The target is a PIN domain-containing protein from Microbacteriaceae.

Target sequence: MSVFADSSAVVRLCADEEGHEHLRSLDAMVVSAIVRVEVPAAVWRKNRMGEPDAQDARTLVQAFEHDLAGPTGRLVTLQLTNEVLERAAELTAIHGLRTHDVVQLASARAAWLIDPTCSTFAVFDGELSVAVAREGFAILP

Starting minibinder sequence: MSAERRRRLEEFKRRLYREAERRYGGNPRLMEALRLMIEGLIEVTFGKLVRLLARQAERGEVSEERLRFVFFVYERFLEFERREDERERR

In silico complex, binder last:
């Protein structure tokens, strides 16, 4: 069973935050390519707020990058193709989401078309979770 | 991954799509899924996705029609990988 994960869910997994335990049992997490920027940005925002320190932040980002790009990593990345961006643009008429959230929703719909078991969306953002549920996904947590 | 291997991957994806169209062209949902899989994916991501789908198919997590489709894709990708591994040993 696969789950689509938004950048907030990926950050929580990388940072070992509460709520990530359900994610450890999955075959894979499917993510948008946008997490390539979103996850490091979130880690460095946490660093600027006091924790993790710079060395730990670099270690977290490196582990994320390996999980994303490495052949044994759990993250399966969907690229920001013209098709995904066109679907995202259409979804803006339906959902009042920020740009990165609507792109992740469009990527999740593509993931579900590719992989019928990817019908669950791991999300911690309230506005995104409402939109995701309206599109027919089950929600984690 | 070398630029040459990357070009061969894109050519493989185009051939895969054309062959799939001959077999599954009457199933627009499978063809859309394949198109989404092959657009812009680097080899590592494509390989991870194909292997994931094959494992799910082996566990019976998909319909019989999708099972046949997934094995069609999987067998061809494995052959592509085998040929690429042979080139790297030379």
């Amino acid at each position: 069973m696969s789950v689509f994960a938004d950048s907030s869910a990926v950050v929580r997994l990388c940072a070992d935050e509460e709520g990530h335990e359900h994610l450890r049992s999955l075959d894979a997490m499917v993510v948008s390519a946008i997490v390539r920027v979103e996850v490091p940005a979130a880690v460095w925002r946490k660093n600027r707020m006091g924790e993790p320190d710079a060395q730990d932040a670099r270690t977290l980002v490196q582990a994320f990058e390996h999980d994303l790009a490495g052949p044994t990593g759990r993250l399966v990345t969907l690229q920001l193709t013209n098709e995904v961006l066109e679907r995202a643009a259409e979804l803006t008429a339906i959902h009042g989401l920020r740009t990165h959230d609507v792109v992740q929703l469009a990527s999740a719909r593509a993931a579900w078309l590719i992989d019928p078991t990817c019908s669950t969306f791991a999300v911690f953002d309230g506005e995104l979770s409402v939109a995701v549920a309206r599109e027919g996904f089950a929600i984690l947590p | 991954m070398s630029a040459e291997r990357r070009r061969r991957l894109e050519e493989f994806k185009r051939r895969l799509y054309r062959e799939a169209e001959r077999r599954y062209g009457g199933n627009p949902r499978l063809m859309e899924a394949l198109r989404l899989m092959i657009e812009g994916l680097i080899e590592v991501t494509f390989g991870k996705l194909v292997r994931l789908l094959a494992r799910q198919a082996e566990r019976g997590e998909v319909s019989e029609e999708r099972l046949r489709f997934v094995f069609f894709v999987y067998e061809r990708f494995l052959e592509f990988e085998r040929r690429e591994d042979e080139r790297e040993r030379r």

Every structure and binding outcome here is a computer prediction, and none has been measured.

## Lysine at 53

What happens with L53K, given that the binder's Leu53 rests against the target's Ile114 and Asp115? The modelled interface deteriorates, and the variant has no dependable binding pose. Lysine could in principle pair with the aspartate, but this spot probably needs leucine's nonpolar bulk. The starting design remains the running best.

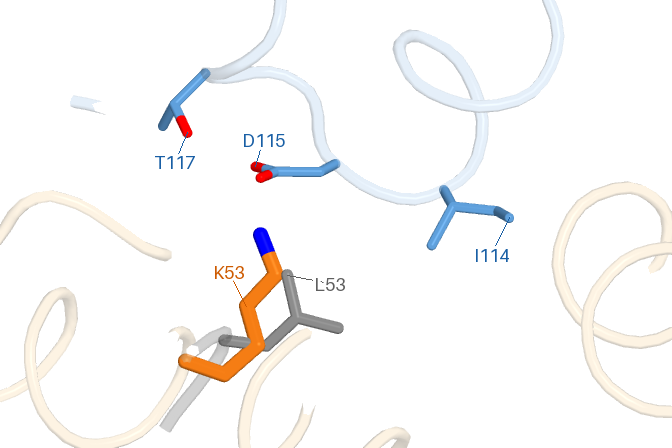
L53K near the target's Ile114, Asp115 and Thr117, with the old side chain gray, the new one orange and target residues blue. The close-ups each come from a single predicted structure, whose polar contacts are dashed; the text follows the consensus of the predictions, so the two can differ.

## Glutamine at 40

The binder's Gly40 only grazes the target's Gln79, so what does G40Q do? This variant comes out ahead in the prediction and becomes the running best. Gln40 packs against the target's Leu78 and Gln79 and hydrogen-bonds to the latter's backbone, apparently filling space that glycine left empty.

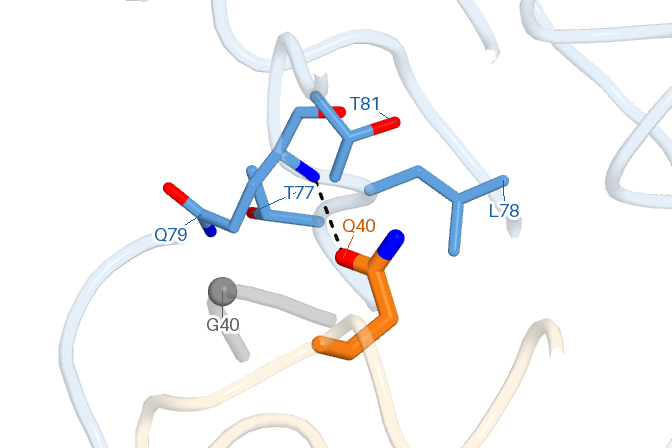
G40Q beside the target's Thr77, Leu78, Gln79 and Thr81.

## Leucine at 48

The binder's Lys48 hydrogen-bonds to the backbone of the target's Leu68, Gly70, Gly73 and Leu75, and lies against Pro71 and Val76. How does K48L fare? It falls far behind in the prediction, with no reliable placement. Leucine's side chain cannot donate hydrogen bonds, so it likely leaves those backbone oxygens without a partner.

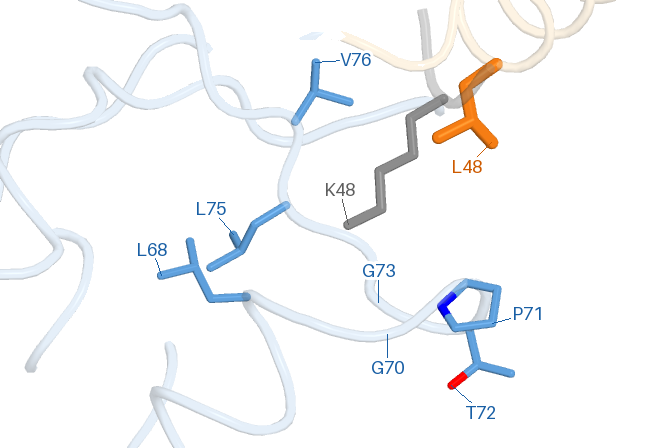
K48L among the target's Leu68, Gly70, Pro71, Gly73, Leu75 and Val76.

## Positions 45, 52 and 56

What comes of combining T45D, L52M and Q56E? The binder's Thr45 brushes the target's Thr77 and Gln79, Leu52 sits on Ser2 and Ala28, and Gln56 hydrogen-bonds to Ser2, Asp115 and Thr117. The modelled interface improves, and all three edits join the running best.

Asp45 has no steady contact yet, while Met52 extends to the target's Val30. Glu56 bonds to the target's Ser2 and Thr117 and packs against Met1, despite the like-charged Asp115 nearby. Fuller contact around the target's N-terminus may help, but no single edit can take the credit.

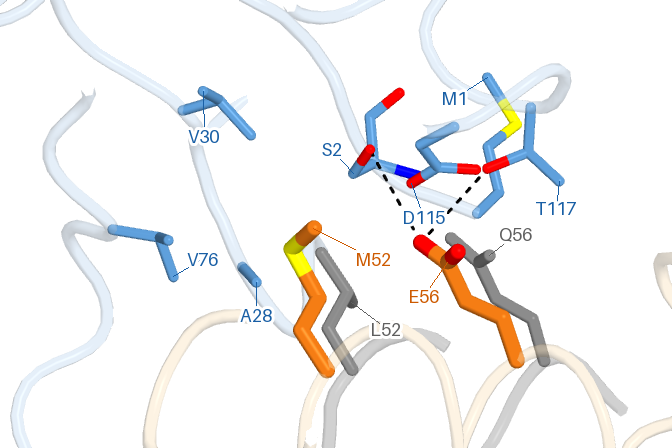
Q56E and L52M with the target's Met1, Ser2, Ala28, Val30, Asp115 and Thr117.

## Asparagine at 53

What about N in place of L, the edit L53N, where the binder's Leu53 now leans on the target's Asp115? The modelled interface deteriorates sharply, and no trustworthy pose emerges. Asparagine is close to leucine in size but polar, which again suggests a need for nonpolar character.

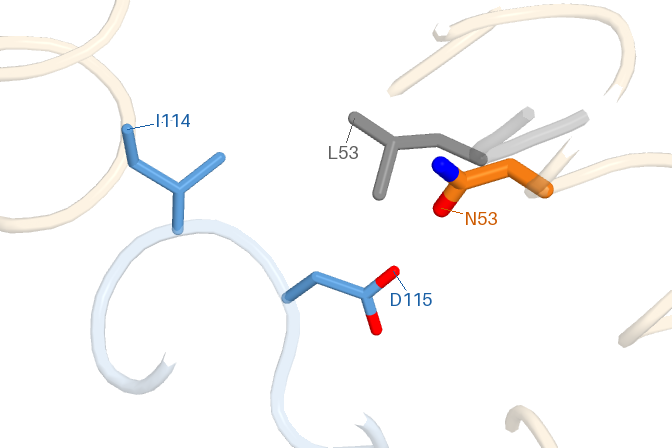
L53N next to the target's Ile114 and Asp115.

## Arginine at 56

The binder's Glu56 engages the target's Met1, Ser2 and Thr117, close to Asp115. What does reversing its charge with E56R do? The variant comes out far behind in the prediction, without a convincing docked position. Arginine might attract the aspartate, but it cannot accept hydrogen bonds as glutamate does, and that probably matters more.

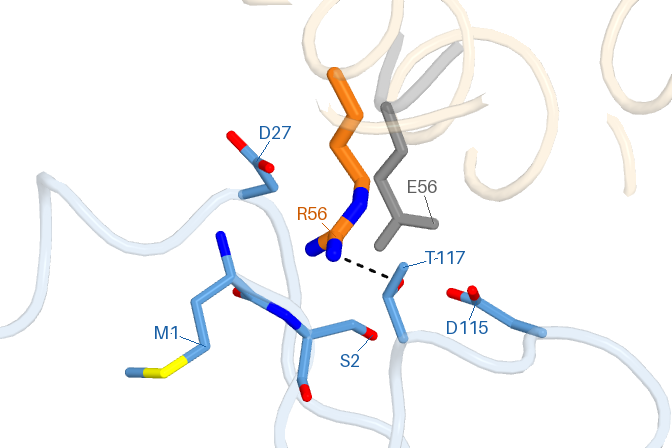
E56R near the target's Met1, Ser2, Asp27, Asp115 and Thr117.

## Histidine at 66

How does R66H play out, when the binder's Arg66 bonds to the backbone of the target's Ile114 and packs against Pro116? The modelled interface improves greatly, giving a new running best. His66 keeps only the proline contact, while the binder's Gln40 gains a backbone-to-backbone bond with the target's Gln79 and touches Thr81. A compact ring may let the binder seat better, though the contacts don't explain so large a gain.

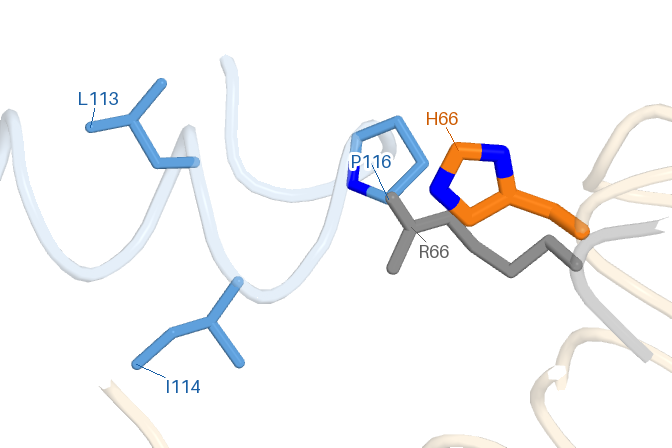
R66H beside the target's Leu113, Ile114 and Pro116.

## Isoleucine at 41

The binder's Leu41 sits in a loop against the target's Leu78. Does L41I make a difference? In the prediction it lands far behind. Ile41 still meets Leu78, but the binder's Asp45 loses a backbone bond it has formed with the target's Thr77, and Lys48 slips off Val76. Branching nearer the backbone may distort the loop.

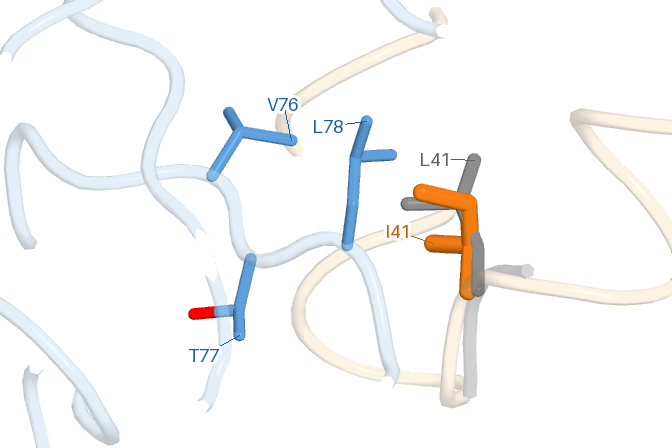
L41I by the target's Val76, Thr77 and Leu78.

## Methionine at 56

What follows from E56M, given the hydrogen bonds from the binder's Glu56 to the target's Ser2 and Thr117? The modelled interface deteriorates badly. Met56 lies against the target's Asp27 and Thr117 but makes neither bond. Relieving the repulsion from the target's Asp115 seems a poor trade for them.

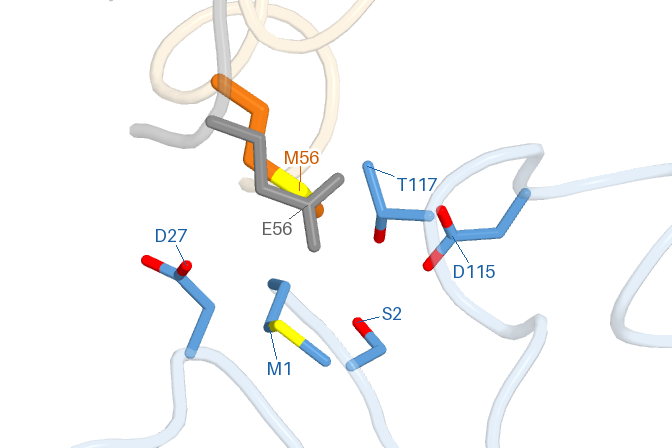
E56M with the target's Met1, Ser2, Asp27, Asp115 and Thr117.

## Positions 53, 56 and 81

How do L53I, E56A and E81Q work together? The binder's Leu53 touches the target's Asp115, Glu56 holds Ser2 and Thr117, and Glu81 has no regular partner. The trio comes out far behind in the prediction. Ile53 adds contact with the target's Ile114, Ala56 hardly reaches Thr117, and Gln81 stays unengaged. The missing bonds at 56 are a plausible cause, but the edits cannot be separated.

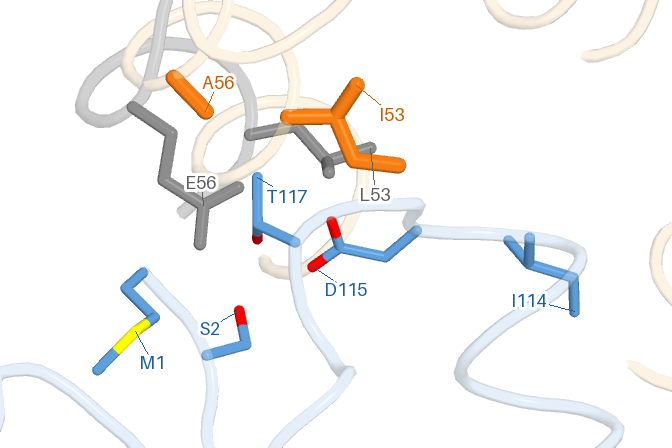
E56A and L53I near the target's Met1, Ser2, Ile114, Asp115 and Thr117.

## Glycine at 48

The binder's Lys48 currently bonds to the backbone of the target's Leu68, Gly70 and Leu75. What is the effect of K48G? The modelled interface deteriorates steeply, leaving the binder's position uncertain. Glycine offers neither the amine nor the long stem that packs against the target's Pro71 and Val76, so it likely gives up an anchor.

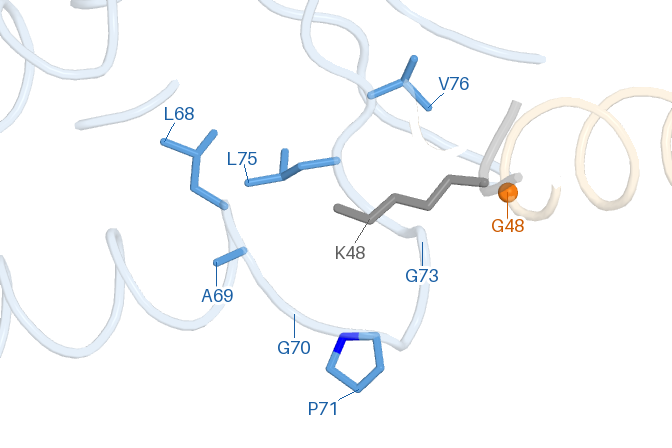
K48G among the target's Leu68, Gly70, Pro71, Gly73, Leu75 and Val76.

## Positions 3, 40 and 52

Where do A3E, Q40G and M52L lead? The binder's Ala3 has no lasting contact, Gln40 meets the target's Gln79 and Thr81, and Met52 covers Ser2 and Ala28. The prediction puts this variant far behind. Glu3 stays free and Leu52 keeps methionine's partners, while Gly40 retains the backbone bond but loses the target's Thr81. That hints at position 40 without isolating it.

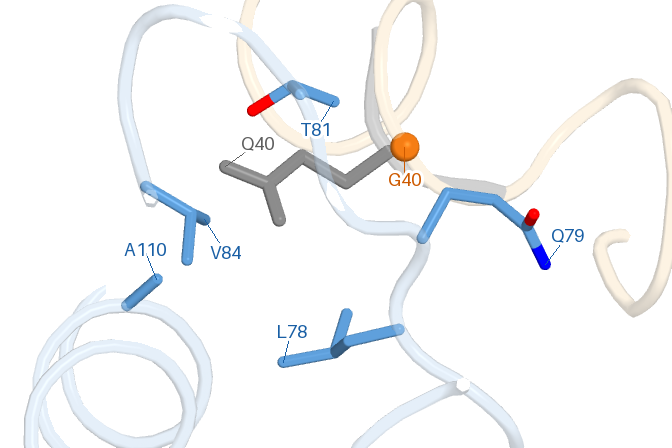
Q40G near the target's Leu78, Gln79, Thr81, Val84 and Ala110.

## Glycine at 40

What does Q40G do alone, with the binder's Gln40 set against the target's Gln79 and Thr81? The modelled interface again deteriorates by a wide margin. Gly40 scarcely meets Thr81, and the binder's Ile42, Val44 and Asp45 lose packing on the target's Gln79, Pro71 and Thr77, respectively. Glutamine seems to steady this whole stretch, and removing it is enough for a large setback.

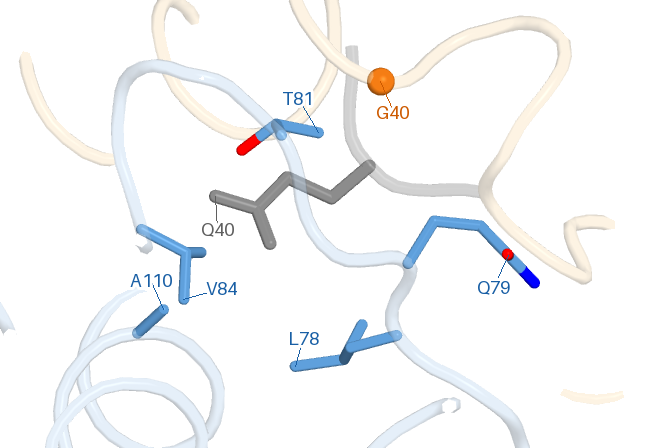
Q40G alone, with the target's Leu78, Gln79, Thr81, Val84 and Ala110.

## Glutamate at 48

The binder's Lys48 points into backbone oxygens around the target's Gly70, so how does K48E do? It finishes far behind in the prediction. Glu48 merely skims the target's Gly70, Pro71, Thr72 and Leu75. Like leucine and glycine, it has no side-chain donor, and those oxygens probably repel its negative charge.

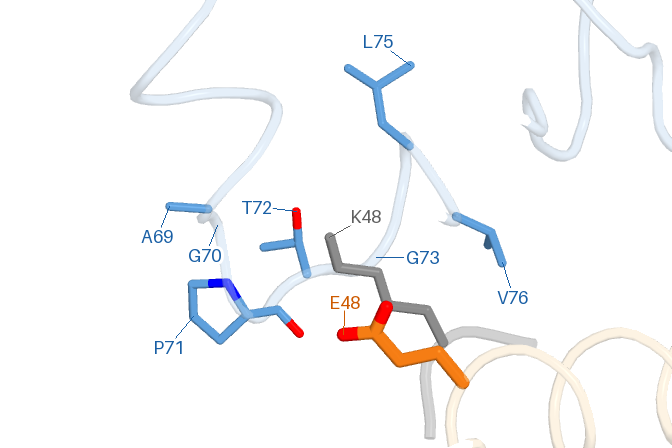
K48E beside the target's Gly70, Pro71, Thr72, Gly73, Leu75 and Val76.

## Lysine at 61

What does E61K bring to a loop where the binder's Glu61 bonds to the backbone of the target's Met1? The modelled interface deteriorates severely, and no pose can be assigned with confidence. The target's N-terminal amine would normally be positive, plausibly suiting glutamate and repelling lysine.

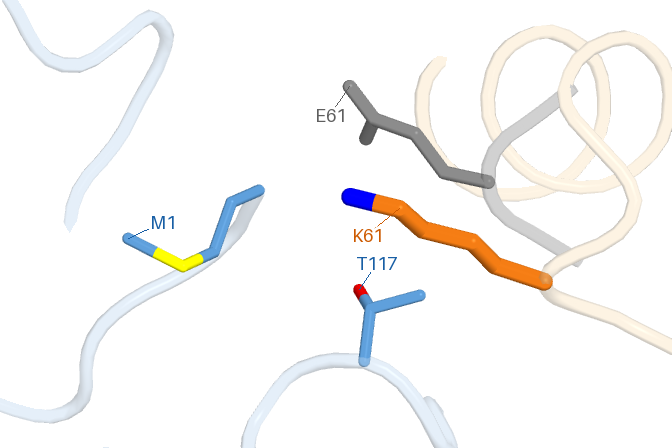
E61K near the target's Met1 and Thr117.

## Glutamine at 37

The binder's Met37 packs against the target's Ile114. How does M37Q compare? It comes out far behind in the prediction. Gln37 still touches Ile114, but the binder's Gln40 rearranges and Leu41 leaves the target's Leu78. A polar amide is probably a poor match for this oily surface.

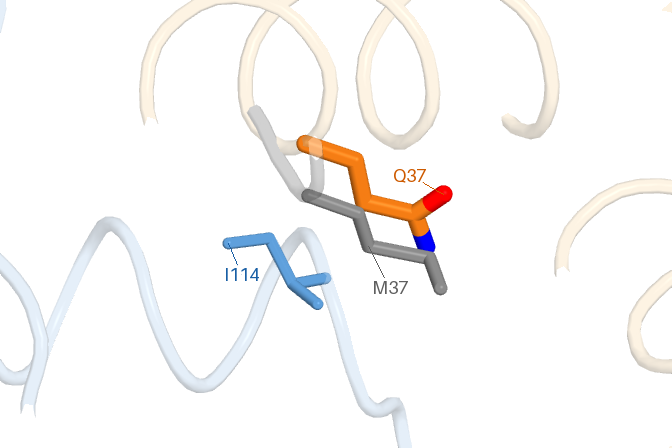
M37Q against the target's Ile114.

## Threonine at 36

What results from L36T, where the binder's Leu36 nestles among the target's Ala110, Leu113 and Ile114? The modelled interface deteriorates heavily. Thr36 gains hydrogen bonds to the target's Glu83 but loses Leu113, and the binder's Arg35 gives up its salt bridge to Glu83. The new bonds apparently cannot replace that bridge and leucine's nonpolar coverage.

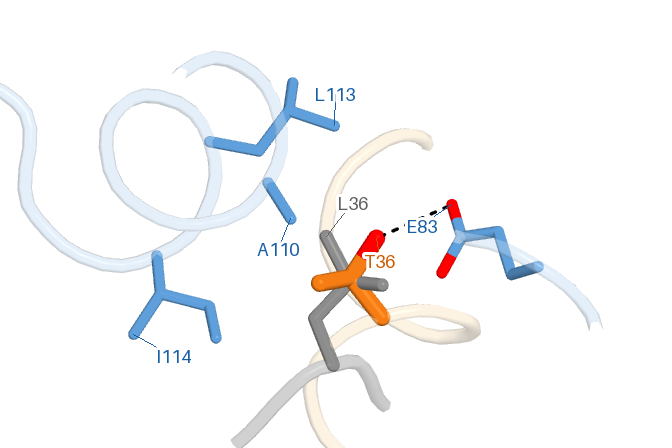
L36T with the target's Glu83, Ala110, Leu113 and Ile114.

## Arginine at 32

The binder's Glu32 lies near the target's like-charged Glu83. What does E32R change? The variant trails far behind in the prediction. Arg32 forms no salt bridge and only brushes the target's Leu113, while the binder's Gln40 and Leu41 lose their contacts. The target's nearby Arg87 might disfavor it, but the contacts leave the cause unclear.

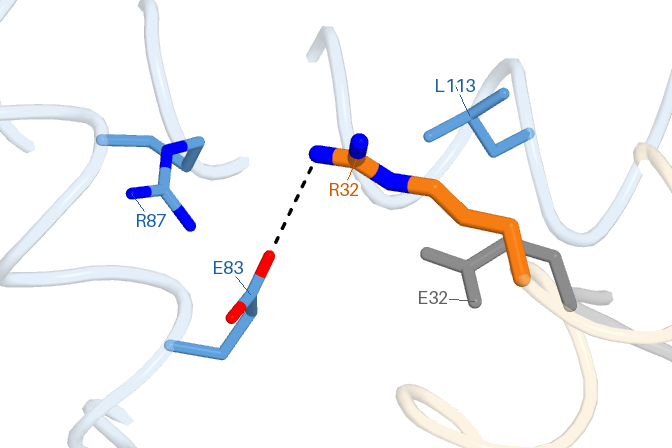
E32R near the target's Glu83, Arg87 and Leu113.

## What this target wants

The overall best design carries G40Q, T45D, L52M, Q56E and R66H. It comes out far ahead of the start in the prediction, with a confidently modelled interface.

Final sequence: MSAERRRRLEEFKRRLYREAERRYGGNPRLMEALRLMIEQLIEVDFGKLVRMLAREAERGEVSEEHLRFVFFVYERFLEFERREDERERR

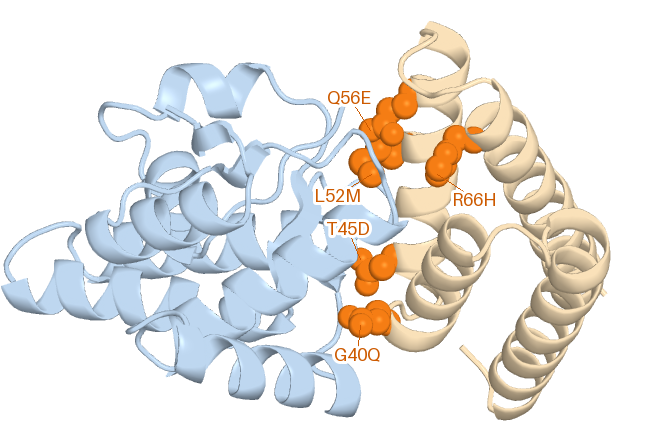
The final complex, with the target pale blue, the binder pale orange and side chains that differ from the start as orange spheres.

The predictions favor two polar anchors on the binder. Lys48 donates hydrogen bonds to the backbone around the target's Gly70, while Glu56 and Glu61 accept them around the target's N-terminus.

They also favor nonpolar side chains at binder positions 36, 37 and 53, around the target's Ile114, and leucine specifically over isoleucine at 41. Glutamine is preferred to glycine at 40, and histidine to arginine at 66. Asp45 and Met52 belong to the best design, though their separate contributions are unknown.

In these models, the things to avoid are stripping or reversing the charge of an anchor, putting polar groups into the nonpolar contacts, and assuming that like charges need fixing: both Glu32 and Glu56 on the binder outperform arginine despite their acidic neighbors on the target.